The starting design is a nanobody whose three CDR loops sit against a largely helical face of a polyketide biosynthesis acyl carrier protein from Streptomyces. All structures and outcomes here are computed predictions, not laboratory measurements.

Target: MDETTAFEAVRSSTLEVLPGLDPAAVTLDGSLSDLGANSIDRTEITTLAMERLDITVPVTEFHAVRNIASLVELLRKYG

Starting design: QLQLVETGGGLVKPGGSLRLSCVVSGFSLSFYWMAWVRQAPGKELEWVSSILQILGIIYYEDSVKGRFTISTDNAKNTLYLQMSSLKPEDTAVYYCARGRFRNGELIITHWGQGTQVTVSS

In silico complex, binder last:
Amino acid sequence: MDETTAFEAVRSSTLEVLPGLDPAAVTLDGSLSDLGANSIDRTEITTLAMERLDITVPVTEFHAVRNIASLVELLRKYG
Amino acid sequence: QLQLVETGGGLVKPGGSLRLSCVVSGFSLSFYWMAWVRQAPGKELEWVSSILQILGIIYYEDSVKGRFTISTDNAKNTLYLQMSSLKPEDTAVYYCARGRFRNGELIITHWGQGTQVTVSS
Repeated sequence: MDETTAFEAVRSSTLEVLPGLDPAAVTLDGSLSDLGANSIDRTEITTLAMERLDITVPVTEFHAVRNIASLVELLRKYG
Repeated sequence: QLQLVETGGGLVKPGGSLRLSCVVSGFSLSFYWMAWVRQAPGKELEWVSSILQILGIIYYEDSVKGRFTISTDNAKNTLYLQMSSLKPEDTAVYYCARGRFRNGELIITHWGQGTQVTVSS
């Protein structure tokens, strides 16, 4: 899948889990933790994004995720 | 096509043990909040225990701490509740559930059919 499709799934999921955010604050070079997502929030955002993209990602793949860009690239590998 | 199927309920004497199983299909349980919820005859639903396997987080309701153990087998996509030192007040239908965490709250989104546990002399 293309980057825009995967990014929009992450962004929409982030705004649902953290509903007080400005949509423009969610950027590829940003991180979910800097937006105020704790570890539980980040898990919820990730699973919601996978559901929206209709993909399954093995748990072990998430060790490489460091920011929104790397999360998007991981989702693209499985989409 | 998400399914949660509970087994392992039955009749047991006070002080006894049972192990409940919940086989899930259509999703990998390790990514989702999974829970056991029970309903005694004529009473409201009561949350029993929850687990988020990917983060290693486990919670128990106070009255079951030290007696019940929630666990998973990811290879079999199965959730367990090991119950010991069972009491008559543990008598209930036990439901396997999947939830989503929102605003500090676990919201149950999917339910199994339930399995009856009866603790009686």

Residues are numbered sequentially along each chain, and the target's are always labelled as such. In CDR1, F31 rests on a mostly hydrophobic patch around target F62. CDR2 lays aliphatic side chains over target S39, I40, T43 and V59. CDR3 sets F101 against target I40 and pairs arginines with target E16, E44 and E51. Each round mutates the parent, the best design so far.

Round 1 makes F31N+F101R. F31 touches target T47, M50, V59 and F62, while F101 lies against target I40 and E44. With these mutations, recognition of the target is predicted to deteriorate. No reliable pose emerges, perhaps because two loops lose a hydrophobic anchor at once.

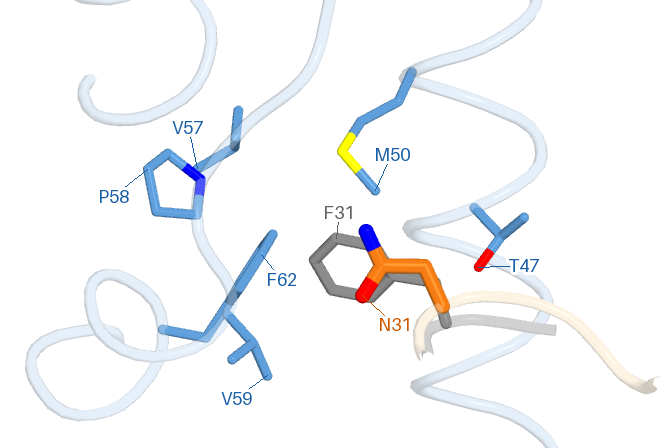
F31N beside target T47, M50, V59 and F62, with the old side chain gray, the new one orange and target residues blue. Throughout, dashed lines are the polar contacts of just the one model drawn; only those that persist from model to model count as bonds in the text.

Round 2 makes Y32F+W33F+L52I+R102Y. Y32 touches target T47 and hydrogen-bonds to target E51, W33 grazes target I40 and E44, L52 meets target T43, and R102 forms salt bridges with target E16 and E44. Once these mutations are made, the modelled interaction is undermined. The variant cannot be placed with confidence. Removing a hydroxyl and a positive charge plausibly deprives the target's glutamates of partners.

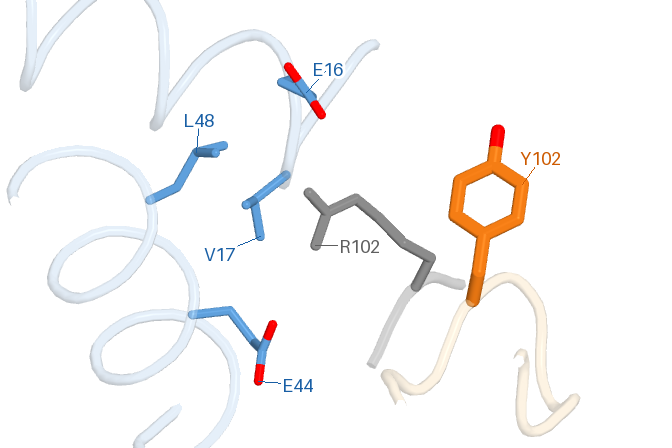
R102Y, overlaid on the parent's pose, near target E16 and E44.

Round 3 makes Y32W+R98F+R100H+F101N. Y32, R98 and R100 all engage target E51, while R100 and F101 contact target E44. The variant's predicted affinity sinks below the parent's. Its pose is uncertain, but the loss of arginines opposite an acidic surface is a likely contributor.

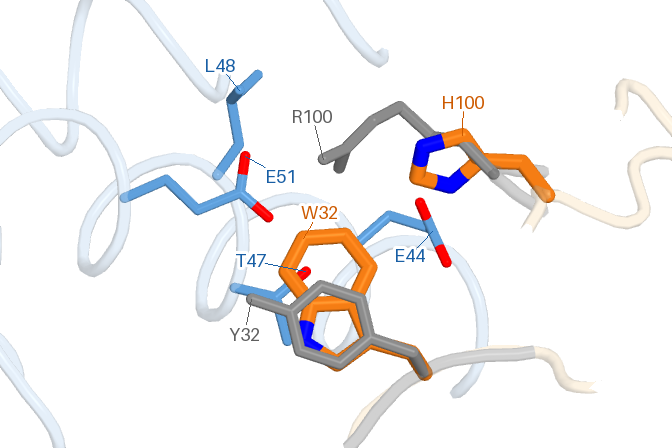
Y32W and R100H, overlaid on the parent's pose, near target E44, T47 and E51.

Round 4 makes F31I+E105K. F31 occupies the hydrophobic patch, whereas E105 in CDR3 has no lasting contact. Should both be changed, recognition is expected to improve greatly, and this variant becomes the parent. I31 keeps target T47, M50, V59 and F62, and K105 stays off the interface. The smaller side chain may fit the patch better, and lysine may suit the acidic target from a distance, but the effects cannot be separated.

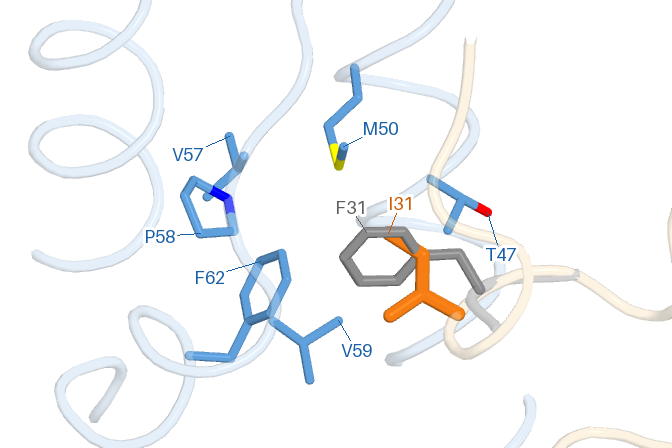
F31I among target T47, M50, V59 and F62.

Round 5 makes I31L+F101L+N103D+K105E. I31 fills the patch and F101 covers target I40 and E44, while N103 and K105 have no stable partners. The computed interaction is severely undermined, leaving no dependable pose. Added negative charge in CDR3 may repel the target, compounding the loss of the ring at 101.

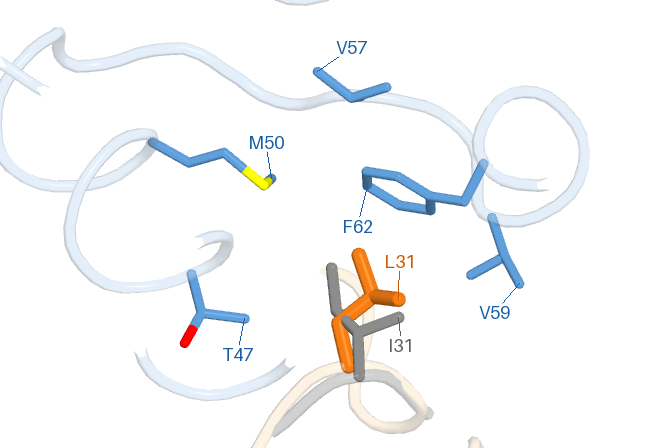
I31L, overlaid on the parent's pose, near target M50, V59 and F62.

Round 6 makes I54R+L55I in CDR2. I54 skims target T43 and V59, and L55 rests on target S39 and I40. Predicted affinity falls below the parent's. R54 lies along target T43, V59 and F62 and hydrogen-bonds to target T46, while I55 keeps leucine's partners. CDR1 gains hydrogen bonds too, but I31 stops packing against target T47 and V59. The new contacts may not repay that disturbance.

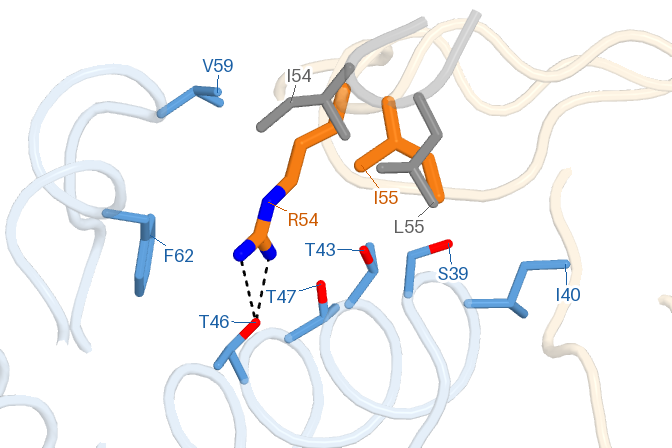
I54R+L55I beside target S39, I40, T43, T46, V59 and F62.

Round 7 makes L52Q+R98Y+R100N+F101L. L52 touches target T43, both arginines pair with target E51, and F101 meets target I40 and E44. Recognition is predicted to deteriorate sharply. No convincing pose is found, possibly because neither tyrosine nor asparagine can replace a salt bridge.

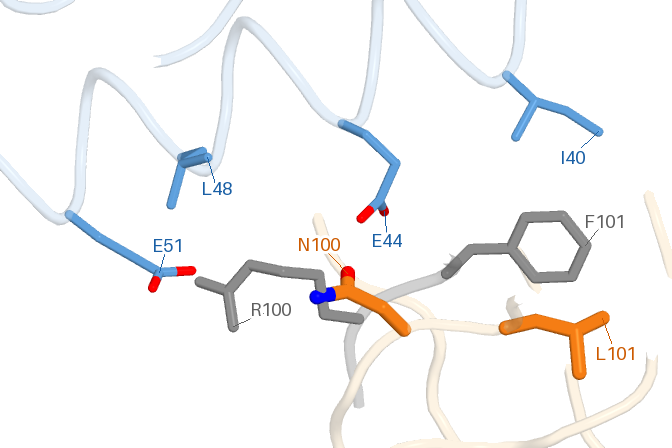
R100N and F101L, overlaid on the parent's pose, near target I40, E44 and E51.

Round 8 makes R100F+F101T. R100 pairs with target E51, and F101 supplements its packing with a backbone hydrogen bond to target E44. Once both are replaced, the modelled interaction is greatly weakened. The pose is unresolved, which suggests that a ring at 100 cannot stand in for the charge there and the ring next door.

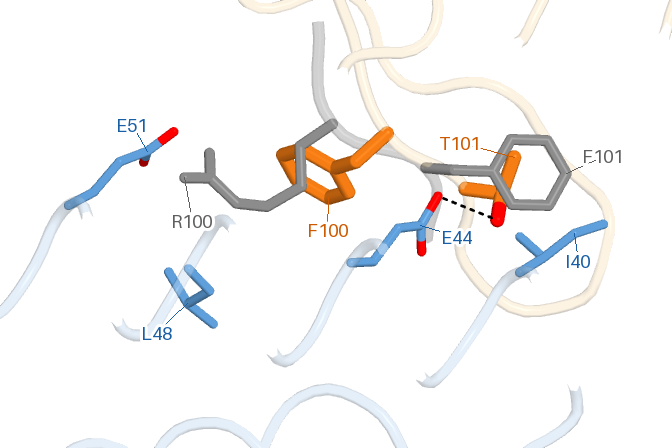
R100F+F101T beside target I40, E44, L48 and E51.

Round 9 makes S28I+I31Q in CDR1. S28 grazes target V59, and I31 sits in the patch. The variant's affinity is expected to drop below the parent's. I28 reaches target T56. Q31 hydrogen-bonds to the backbone of target V57 and retains target V59, but gives up target T47, M50 and F62. A polar amide seems a poor exchange for that packing.

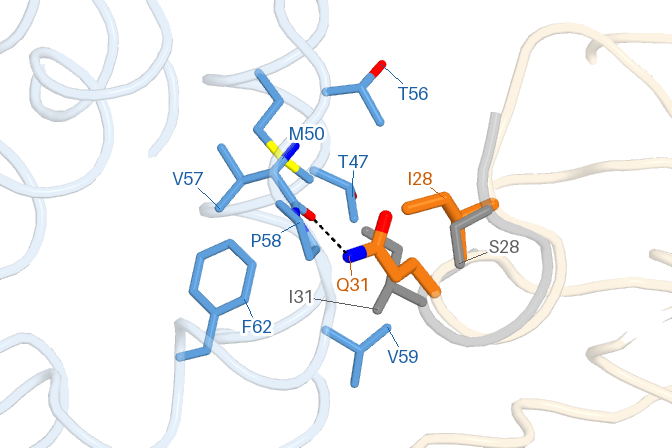
S28I+I31Q near target T47, M50, T56, V57, V59 and F62.

Round 10 makes S28H+I31V+R100S+R102K. S28 borders the patch that I31 fills, R100 pairs with target E51, and R102 with target E16 and E44. Should all four change, predicted recognition deteriorates steeply. Without a trustworthy pose the cause is unclear, though serine lacks arginine's charge and valine may underfill the patch.

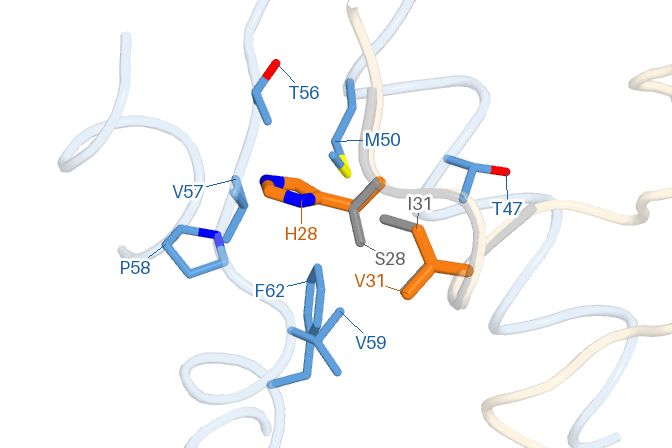
S28H and I31V, overlaid on the parent's pose, near target M50, T56, V59 and F62.

Round 11 makes S30G+I31L+G56S+G99A. S30 brushes target V59, I31 holds the patch, and neither glycine has a steady contact. The computed interaction is strengthened, and all four mutations pass into the new parent. L31 packs against target M50, V59 and F62 but leaves target T47. New hydrogen bonds join the G26 backbone to target T56, and S28 to the backbone of target V57. Glycine at 30 may let CDR1 settle differently, although no mutation is tested alone.

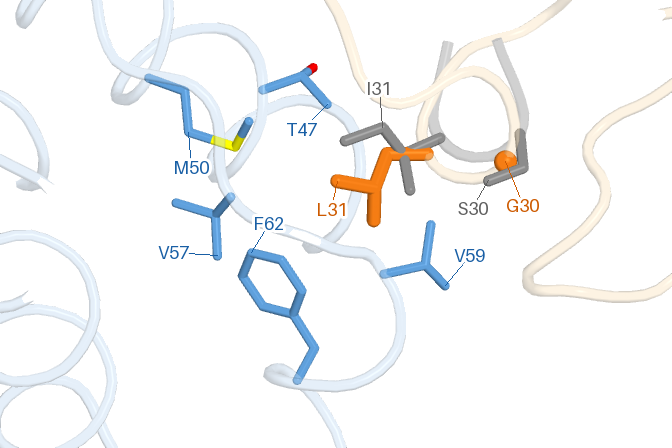
S30G and I31L beside target M50, V57, V59 and F62.

Round 12 makes S28T+G30S+L31F+F101I. S28 bonds to target V57, G30 grazes target V59, L31 occupies the patch, and F101 covers target I40 and E44. Predicted affinity sinks far below the parent's. F31 regains target T47, but the hydrogen bonds from positions 26 and 28 vanish, and I101 holds only target E44. Losses in both loops probably add up.

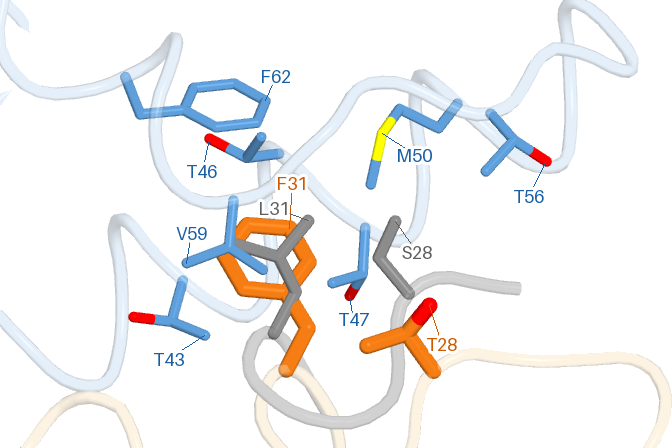
S28T and L31F near target T47, M50, T56, V59 and F62.

Round 13 makes G26E+Y32N. The G26 backbone bonds to target T56, and Y32 leans on target T47. Recognition is expected to deteriorate greatly. E26 preserves the backbone bond, while N32 scarcely reaches target T47. Lost aromatic packing, added negative charge or both could be responsible.

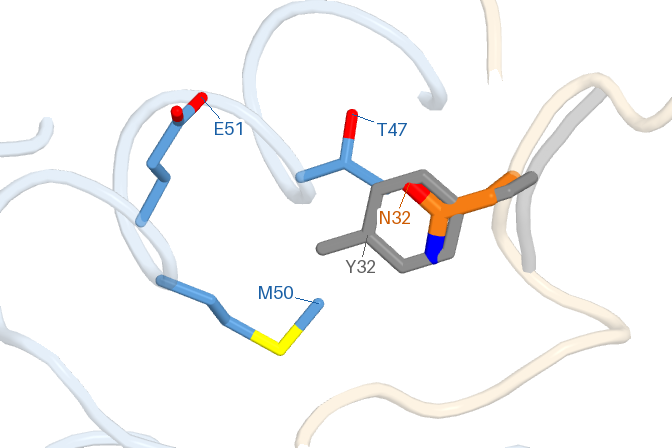
Y32N beside target T47, M50 and E51.

Round 14 makes S28D+L55I+I57K+I58T. S28 bonds to target V57, the binder's L55 and I57 share target I40, and its I58 has no regular partner. The modelled interaction is badly undermined. D28 touches target V59 and bonds to its backbone, I55 keeps leucine's contacts, and W33 gains target I40. However, K57 leaves target I40 and G26 loses its hydrogen bond. These losses, perhaps with aspartate's charge, appear to outweigh the gains.

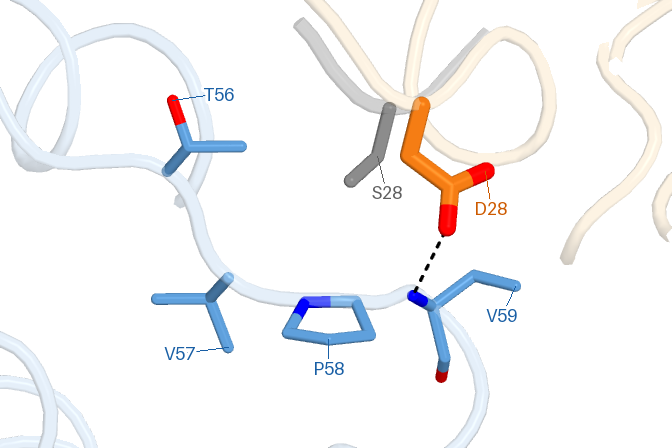
S28D beside target T56, V57, P58 and V59.

Round 15 makes S28T+G30S+A99G+F101R. S28 bonds to target V57, G30 skims target V59, A99 lacks a steady contact, and F101 lies on target I40 and E44. The variant's computed affinity falls below the parent's. R101 keeps target E44 but not target I40, and positions 26 and 28 lose their hydrogen bonds. The resemblance to round 12 suggests a shared cause.

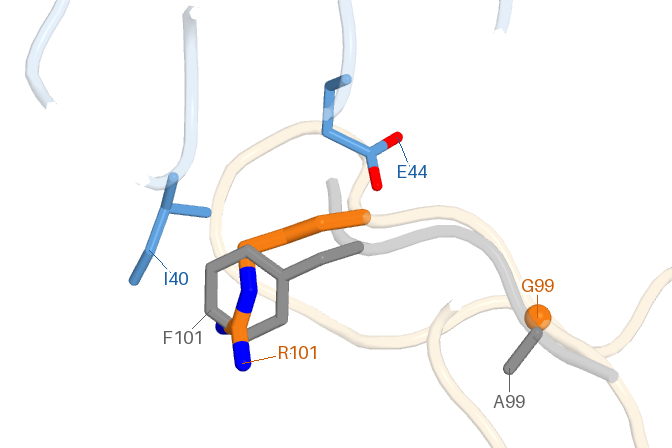
A99G and F101R near target I40 and E44.

Round 16 makes L31I alone, where leucine touches target M50, V59 and F62. Recognition is predicted to improve, and the mutation is kept. I31 packs against target T46, T47 and F62, while S28 shifts its hydrogen bond from the backbone of target V57 to that of target V59. Since the two side chains are isomers, the gain probably comes from shape, with isoleucine branching nearer the backbone.

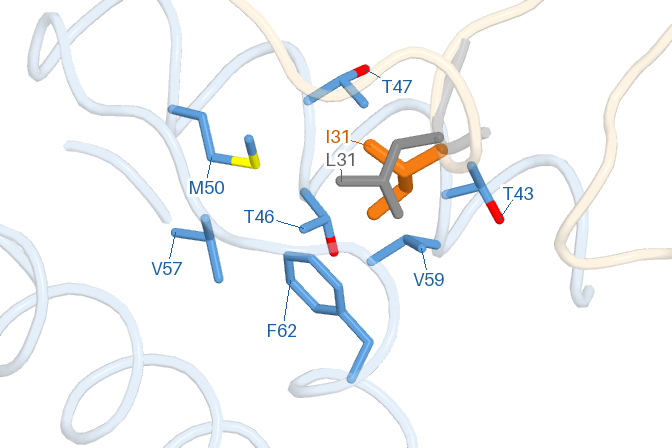
L31I among target T46, T47, M50, V59 and F62.

The round 16 variant is the best overall. It carries S30G+F31I+G56S+G99A+E105K, has a confidently modelled interface, and is predicted to bind far better than the starting design.

Final design: QLQLVETGGGLVKPGGSLRLSCVVSGFSLGIYWMAWVRQAPGKELEWVSSILQILSIIYYEDSVKGRFTISTDNAKNTLYLQMSSLKPEDTAVYYCARARFRNGKLIITHWGQGTQVTVSS

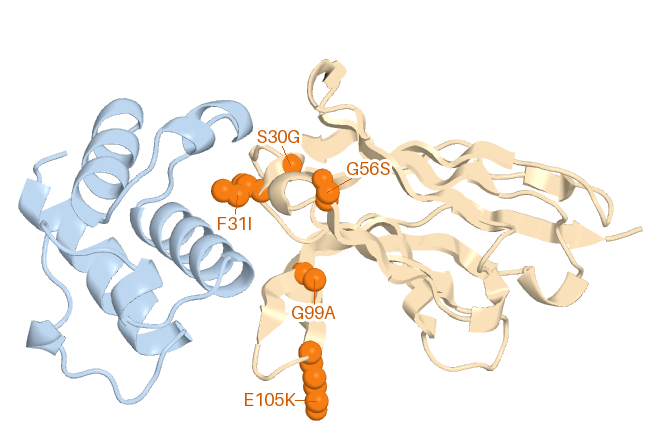
The whole final complex, with the target pale blue, the binder pale orange and side chains that differ from the start as orange spheres.

Against this target, the predictions favor hydrophobic packing flanked by positive charge. CDR1 does best with isoleucine at 31 against target T46, T47 and F62, tyrosine at 32 on target T47, and serine at 28 bonding to the target backbone. In CDR2, the favored designs keep aliphatic residues at 52, 54, 55 and 57, covering target S39, I40, T43, V59 and F62. In CDR3, they keep phenylalanine at 101 over target I40 and E44, and arginines at 98, 100 and 102 facing target E51, E44 and E16.

The predictions disfavor polar residues at 31, removal of those arginines or of the rings at 32 and 101, added acidic residues, and new contacts made at the expense of existing packing. Only the preference for isoleucine over leucine at 31 rests on a single mutation, and the rest is inferred from mutations made together.